The target is UPF0342 protein HMPREF0446_00817 from Granulicatella.

Target sequence: MSNLYDTANQLERELRQSEEFAAVKSAFEAVQQSEEAKALFEEFRDMNAKFLQKQVNGEELTEEDSTYANDLYQKASSNEAIQTLMQAEQRLNTVMQDINRILTTSLQELYQ

Starting nanobody, numbered sequentially along the chain: QVQLQESGGGLVQAGGSLRLSCAASGSTISNDTMGWYRQAPGKEREFVAAITGDGITRYRDSVKGRFTISRDNAKNTVYLQMNSLKPEDTAVYYCAAWNPAALWVQTYWGQGTQVTVSS

Modelled complex:
Amino acid sequence: MSNLYDTANQLERELRQSEEFAAVKSAFEAVQQSEEAKALFEEFRDMNAKFLQKQVNGEELTEEDSTYANDLYQKASSNEAIQTLMQAEQRLNTVMQDINRILTTSLQELYQ
Amino acid sequence: QVQLQESGGGLVQAGGSLRLSCAASGSTISNDTMGWYRQAPGKEREFVAAITGDGITRYRDSVKGRFTISRDNAKNTVYLQMNSLKPEDTAVYYCAAWNPAALWVQTYWGQGTQVTVSS
């Protein structure tokens, strides 16, 4: 048995080589090559930073924040490069959730 | 996609109480921030209360001490207990949900439930 951190590092190396990670990387590169897609991605990133700042400051999202987020989400999801990125991220997230389930199985079985 | 459905609205006399419910379907909301908003005729929709996935609550100042937000993750439902109601609480009440940790944030809204407080 290797130590847990060596095994976790091996898992990370294998994740970087996965089809799901390659799809995210490729889709992100395509976003970066399109001026329109890149601008939408950056606007979305900036909006997320603003919402995080509101959370840190103890502020809640307003209706205006919600409308802006949903309008931006609609624009982003209509862009083909970003849509491809969203789909690739969803598939990678499924893999990450499966890995998390495996890692937590023994505790779940212990505490039944 | 998350769908939200409010219930529990109605007509009540000033000083009375109502309990609003918001049932979610289509996905689990246990990690989402849930909120209640309200809109009186001719006014903008305004924040009332929110509860985070880990149970931290926040309230509009005018409802503190009178309203209580809570969640039951096993039932995928959030509640707003409204006590000591005043005529100025008259509005359509909307439930909202969003996951603040999502890379691609969406906000989901219910259809609303009418609350009318008579003097």

Each effect is judged from a computer's assessment of the predicted interface, so neither structures nor outcomes are lab measurements.

## Round 1: Gln106Lys

With Gln106Lys in the binder's CDR3 loop, computed binding goes up, and the variant becomes the parent, the design that the next round builds on. Both side chains rest against target Tyr73, but lysine's positive charge may suit the aromatic ring better. Nearby, binder Val105 gains contact with target Phe51, while binder Thr107 loses its hydrogen bond to target Ser66.

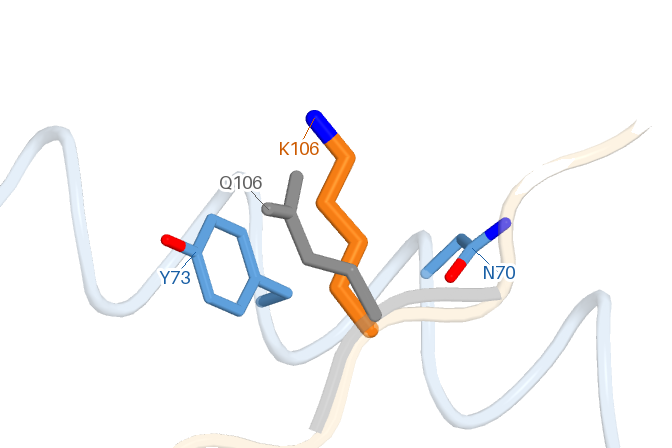
Gln106Lys, with the old side chain in gray, the new one in orange, and target Asn70 and Tyr73 in blue. Dashes in these pictures mark polar contacts in a single prediction; the text goes by what most predictions agree on, which may be fewer bonds.

## Round 2: Thr107Val

Thr107Val outperforms the parent in silico by a wide margin and is carried forward. This CDR3 residue still touches target Ser66 and keeps its backbone hydrogen bond to target Asn70, and binder Trp104 now reaches target Ala76. Valine has a methyl where threonine has a hydroxyl. That hydroxyl no longer bonds to Ser66 in the parent, so replacing it plausibly avoids burying an unpaired polar group.

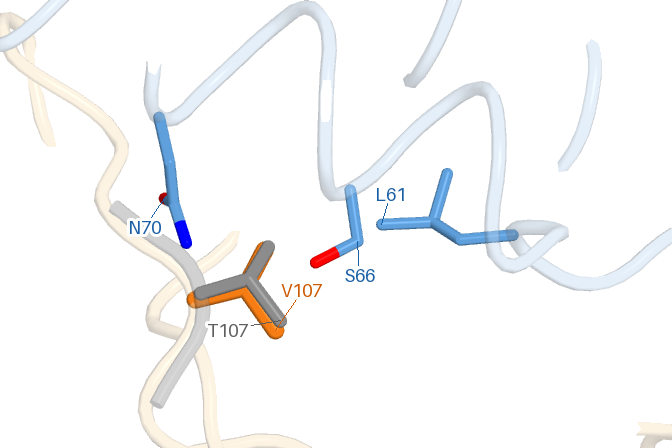
Thr107Val beside target Leu61, Ser66 and Asn70.

## Round 3: Lys106Met

Computed binding drops sharply with Lys106Met, so lysine stays. Methionine keeps the contact with target Tyr73 and adds one with Asn70, but the salt bridge from binder framework residue Arg45 to target Glu63 disappears. The extra contact apparently cannot replace lysine's charged tip.

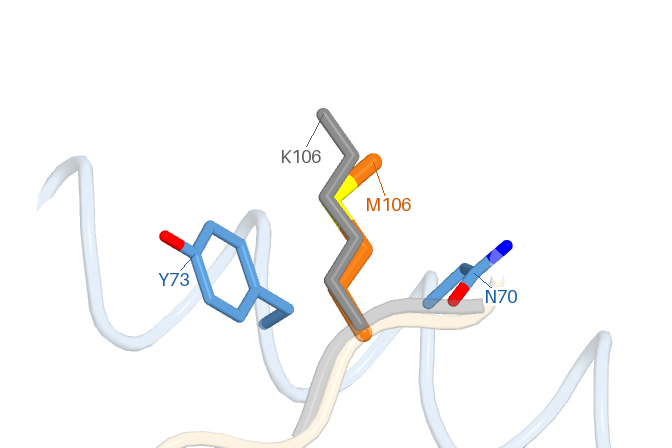
Lys106Met with target Asn70 and Tyr73.

## Round 4: Lys106Trp

Lys106Trp heavily underperforms the parent in silico and is dropped. The variant cannot be placed reliably on the target, so what replaces lysine's contact with target Tyr73 is unknown. A rigid double ring may be too bulky here.

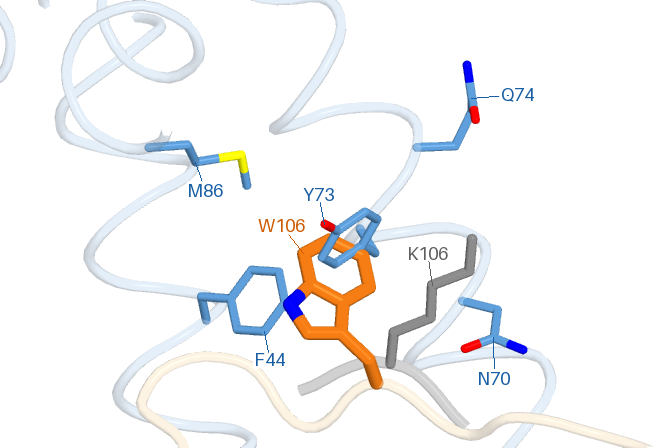
Lys106Trp laid onto the parent's pose, near target Phe44, Asn70, Tyr73, Gln74 and Met86.

## Round 5: Trp98Pro + Val105Leu + Lys106Gly

Together, Trp98Pro + Val105Leu + Lys106Gly send computed binding far down, and the parent stands. In the parent's CDR3, Trp98 meets target Leu61, Val105 only grazes the target, and Lys106 meets target Tyr73. The variant gives no trustworthy complex. Proline restricts a backbone and glycine loosens it, so the loop may change shape, though no single substitution can be blamed.

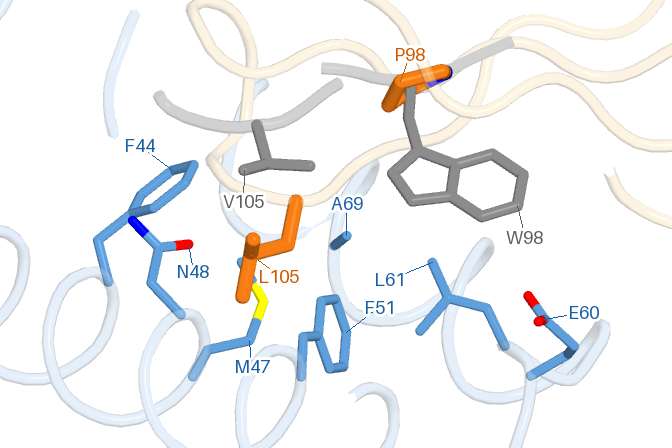
Val105Leu and Trp98Pro overlaid on the parent's pose, with target Phe44, Met47, Asn48, Phe51 and Leu61.

## Round 6: Trp104Val + Val105Phe + Lys106Leu

Trp104Val + Val105Phe + Lys106Leu falls far below the parent in silico and is set aside. The parent's Trp104 sits in a hydrophobic pocket of target Phe41, Phe44, Tyr73, Ala76, Ile82, Leu85 and Met86, and hydrogen-bonds to Glu89. Valine is probably too small to fill it, but the variant's placement is uncertain and the other two substitutions may contribute.

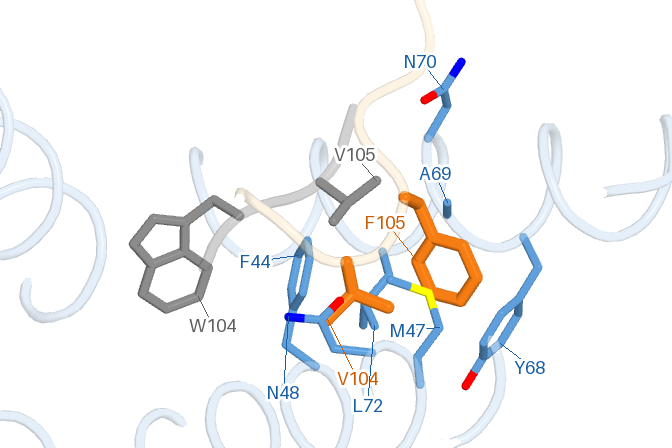
Trp104Val and Val105Phe laid onto the parent's pose, near target Phe44, Met47, Asn48, Ala69 and Asn70.

## Round 7: Arg58Tyr

In CDR2, Arg58Tyr lowers computed binding and is not kept. Tyrosine still lies against target Gly58, and it hydrogen-bonds to the target backbone at Gln55 instead of Gly58. Being neutral, it gives up arginine's salt bridge to target Glu60, and the bridge from binder Arg45 to target Glu63 also goes. This acidic stretch seems to prefer positive partners.

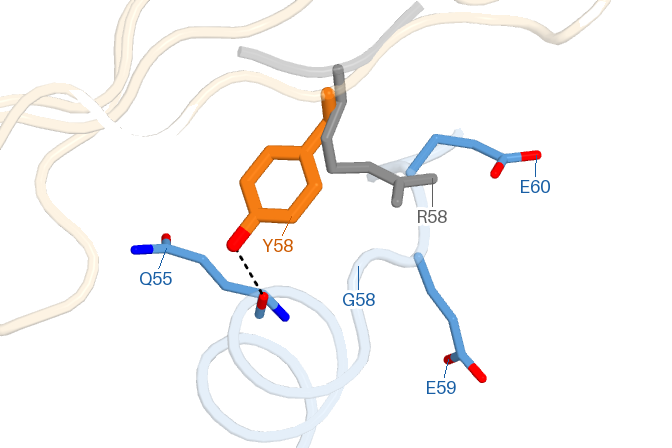
Arg58Tyr alongside target Gln55, Gly58, Glu59 and Glu60.

## Round 8: Leu103Arg

Leu103Arg raises computed binding, making this variant the parent. The backbone of this CDR3 residue still hydrogen-bonds to target Asn48. Where leucine merely leans on target Glu89, arginine forms a salt bridge with it. That charge match likely explains the gain, even though binder Trp104 now nestles less closely against Glu89.

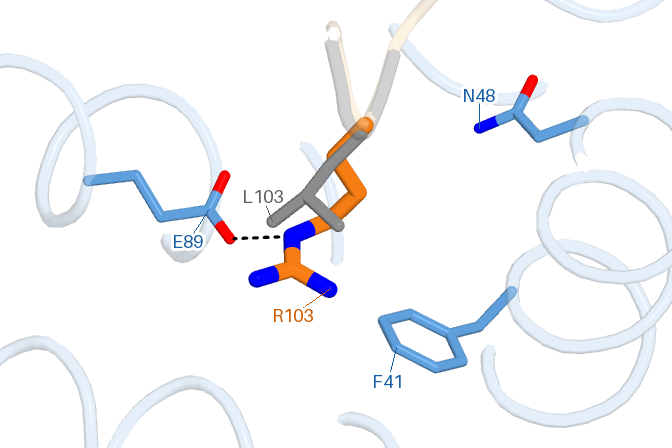
Leu103Arg with target Phe41, Asn48 and Glu89.

## Round 9: Trp104Met

Computed binding goes down steeply with Trp104Met, and tryptophan is retained. Methionine touches target Phe44, Tyr73, Ala76 and Met86, but loses Phe41, Ile82, Leu85 and the hydrogen bond to Glu89. New contacts from binder Arg103 and Val105 do not compensate. The pocket appears to need a broad ring as well as hydrophobicity.

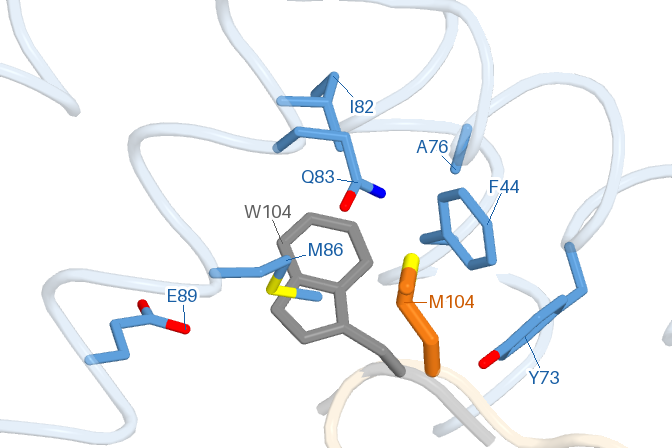
Trp104Met among target Phe44, Tyr73, Ala76, Ile82, Met86 and Glu89.

## Round 10: Val107Ser

Val107Ser underperforms badly in silico, leaving the parent in place. Serine keeps the backbone bond to target Asn70 and adds side-chain hydrogen bonds to target Ser66 and Asn70, but loses valine's snug fit against Ser66. Such bonds may do little more than replace bonds to water. As with threonine, a hydroxyl fares worse here than valine's nonpolar branch.

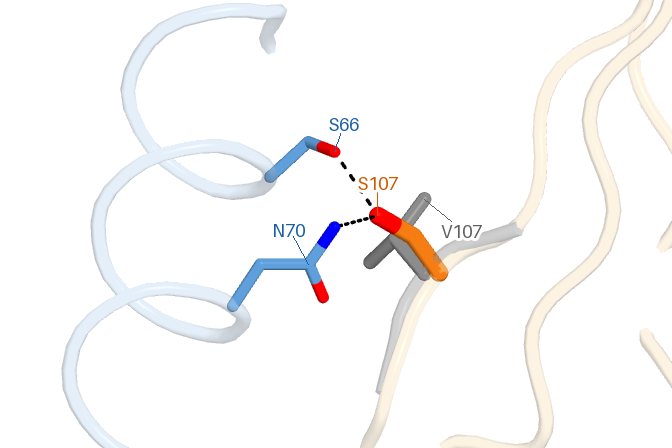
Val107Ser next to target Ser66 and Asn70.

## Round 11: Arg103Tyr + Lys106Gln + Val107Tyr

Under Arg103Tyr + Lys106Gln + Val107Tyr, computed binding declines, so the parent remains. Binder Tyr103 trades the salt bridge with target Glu89 for contacts with the target's Phe41, Phe44 and Arg45. Binder Gln106 hydrogen-bonds to target Tyr73, and binder Tyr107 spreads onto target Phe51, Leu61 and Ala69. Binder Trp98 and Ala102 lose their links to target Leu61 and Asn48, respectively. The losses may outweigh the additions, but the three effects cannot be separated.

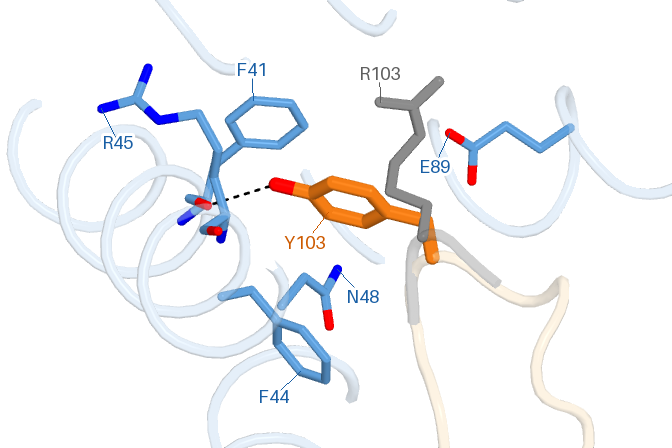
Arg103Tyr with target Phe41, Phe44, Arg45, Asn48 and Glu89.

## Round 12: Ala102Ser

Ala102Ser leaves computed binding about level and is not adopted. This CDR3 residue loses its backbone hydrogen bond to target Asn48 and now only brushes it, while binder Arg103 gains contact with target Phe41. These shifts may cancel, or may both be minor.

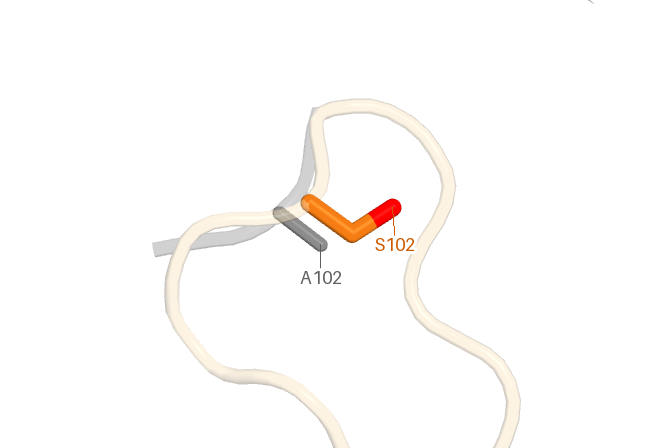
Ala102Ser, with no target residue close enough to draw.

## Round 13: Arg58His + Arg103Ile + Val105Gln

A large fall in computed binding follows Arg58His + Arg103Ile + Val105Gln, and none is kept. Binder His58 still touches target Gly58, but binder Ile103 cannot form a salt bridge with target Glu89, and binder Arg45 loses its bridge to target Glu63. Binder Gln105 brings a polar amide against the nonpolar target residues Met47 and Phe51. Both the lost charge pairs and this mismatch could contribute.

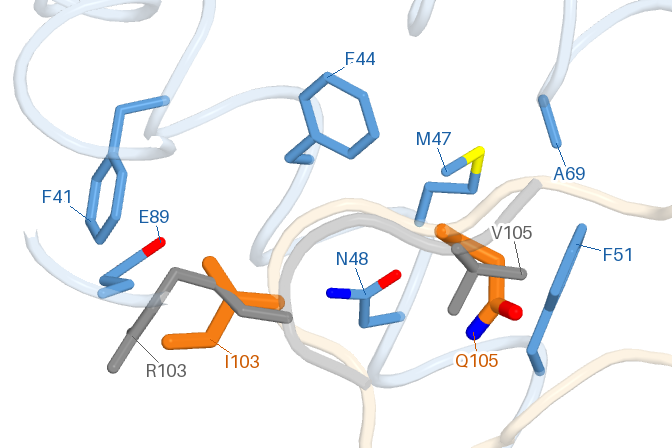
Val105Gln and Arg103Ile near target Phe41, Met47, Asn48, Phe51 and Glu89.

## Round 14: Arg103Phe

Arg103Phe roughly ties with the parent in silico, so arginine stays. Phenylalanine forfeits the salt bridge to target Glu89 but settles against the target's Phe41, Phe44 and Arg45. Its backbone bond to target Asn48 survives, although that of binder Ala102 does not. Aromatic contact seems about as useful here as charge pairing.

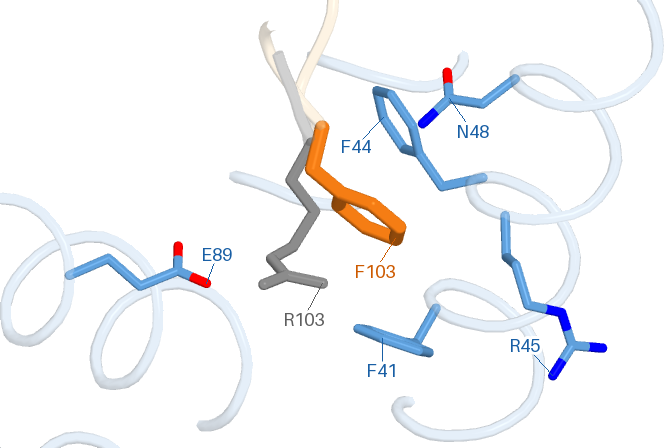
Arg103Phe among target Phe41, Phe44, Arg45, Asn48 and Glu89.

## Round 15: Thr28Ser + Pro100Gln + Val105Ile

Thr28Ser + Pro100Gln + Val105Ile outperforms the parent in silico, and all three are carried forward. Binder residue 28, in CDR1, has no lasting target contact in either form. In CDR3, Pro100 touches target Gln55, whereas Gln100 lies against target Phe51. Binder Ile105 makes firm contact with target Asn48, which valine only skims. A closer CDR3 fit is a reasonable explanation, but the credit belongs to the set.

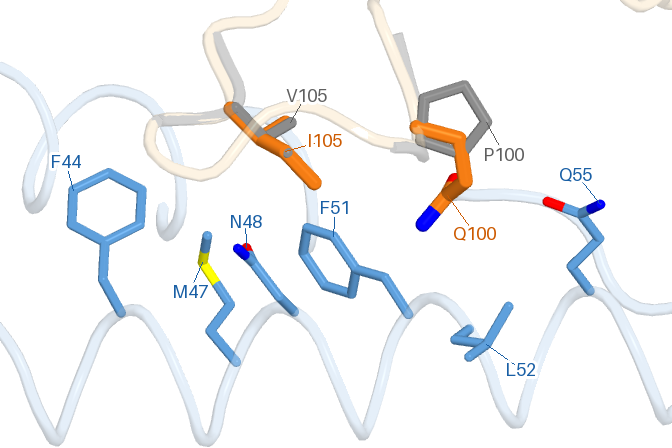
Val105Ile and Pro100Gln with target Phe44, Met47, Asn48, Phe51, Leu52 and Gln55.

## Round 16: Ile105Ser

With Ile105Ser, computed binding plunges, and the parent keeps isoleucine. Serine loses the contact with target Asn48 and only grazes target Phe44 and Tyr73. Next door, binder Trp104 gains target Ala76 but loses Tyr73 and Leu85, and new contacts from binder Trp98 and Gln100 do not rescue the design. Nonpolar bulk at 105 may help seat the tryptophan.

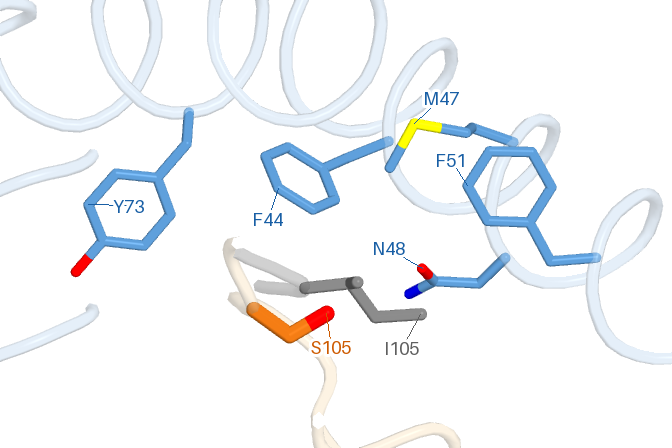
Ile105Ser near target Phe44, Met47, Asn48, Phe51 and Tyr73.

## Round 17: Arg103Ala + Trp104Met + Val107Thr

Arg103Ala + Trp104Met + Val107Thr greatly underperforms in silico and is discarded. No dependable arrangement emerges, so the new contacts are unknown. The set removes the arginine that pairs with target Glu89, the ring that fills the pocket, and the valine against target Ser66. Met104 and Thr107 each fare poorly in earlier single comparisons, so several penalties probably combine.

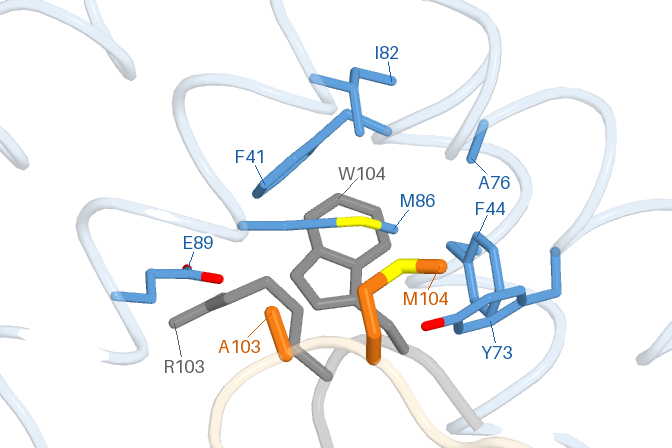
Trp104Met and Arg103Ala overlaid on the parent's pose, with target Phe41, Phe44, Tyr73, Met86 and Glu89.

## Round 18: Arg58Asn + Trp98Leu + Trp104Phe

Computed binding goes down with Arg58Asn + Trp98Leu + Trp104Phe, and the parent holds. Binder Asn58 bonds to the backbone of target Gly58 but lacks the salt bridge to Glu60, while binder Leu98 still reaches target Leu61. Binder Phe104 keeps tryptophan's hydrophobic partners but cannot hydrogen-bond to target Glu89. The missing polar interactions may explain the decline, though neither is tested alone here.

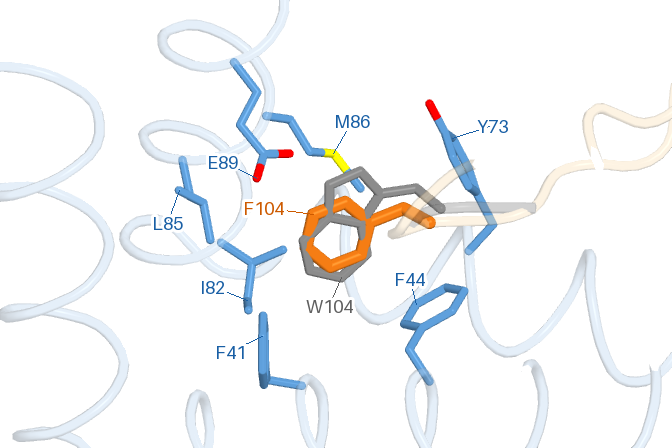
Trp104Phe among target Phe41, Phe44, Tyr73, Ile82, Leu85, Met86 and Glu89.

## What this target wants

The best design is the round 15 variant, which far outperforms the start in silico and has a confidently predicted interface. It carries Thr28Ser + Pro100Gln + Leu103Arg + Val105Ile + Gln106Lys + Thr107Val.

Final sequence: QVQLQESGGGLVQAGGSLRLSCAASGSSISNDTMGWYRQAPGKEREFVAAITGDGITRYRDSVKGRFTISRDNAKNTVYLQMNSLKPEDTAVYYCAAWNQAARWIKVYWGQGTQVTVSS

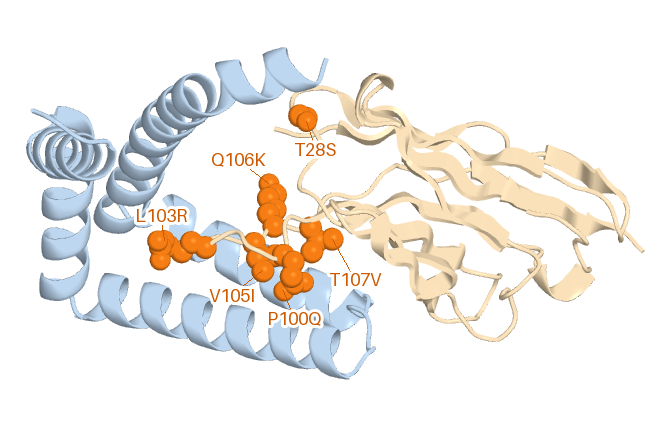
The final complex, with the target in pale blue, the binder in pale orange, and side chains that differ from the start as orange spheres.

The predictions favor an interface carried by binder residues 103 to 107, lying against the target's helices. At its center, tryptophan at 104 fills the hydrophobic pocket and hydrogen-bonds to target Glu89. Branched nonpolar side chains do best at 105 and 107, and lysine does best at 106, beside target Tyr73. Position 103 accepts either arginine for charge pairing or phenylalanine for aromatic contact.

Along the target's acidic stretch, the predictions favor keeping binder Arg58 and Arg45 opposite target Glu60 and Glu63, with binder Trp98 against target Leu61. They argue against shrinking Trp104, putting methionine or tryptophan at 106, or placing serine at 105 or 107, even when the change adds contacts or hydrogen bonds.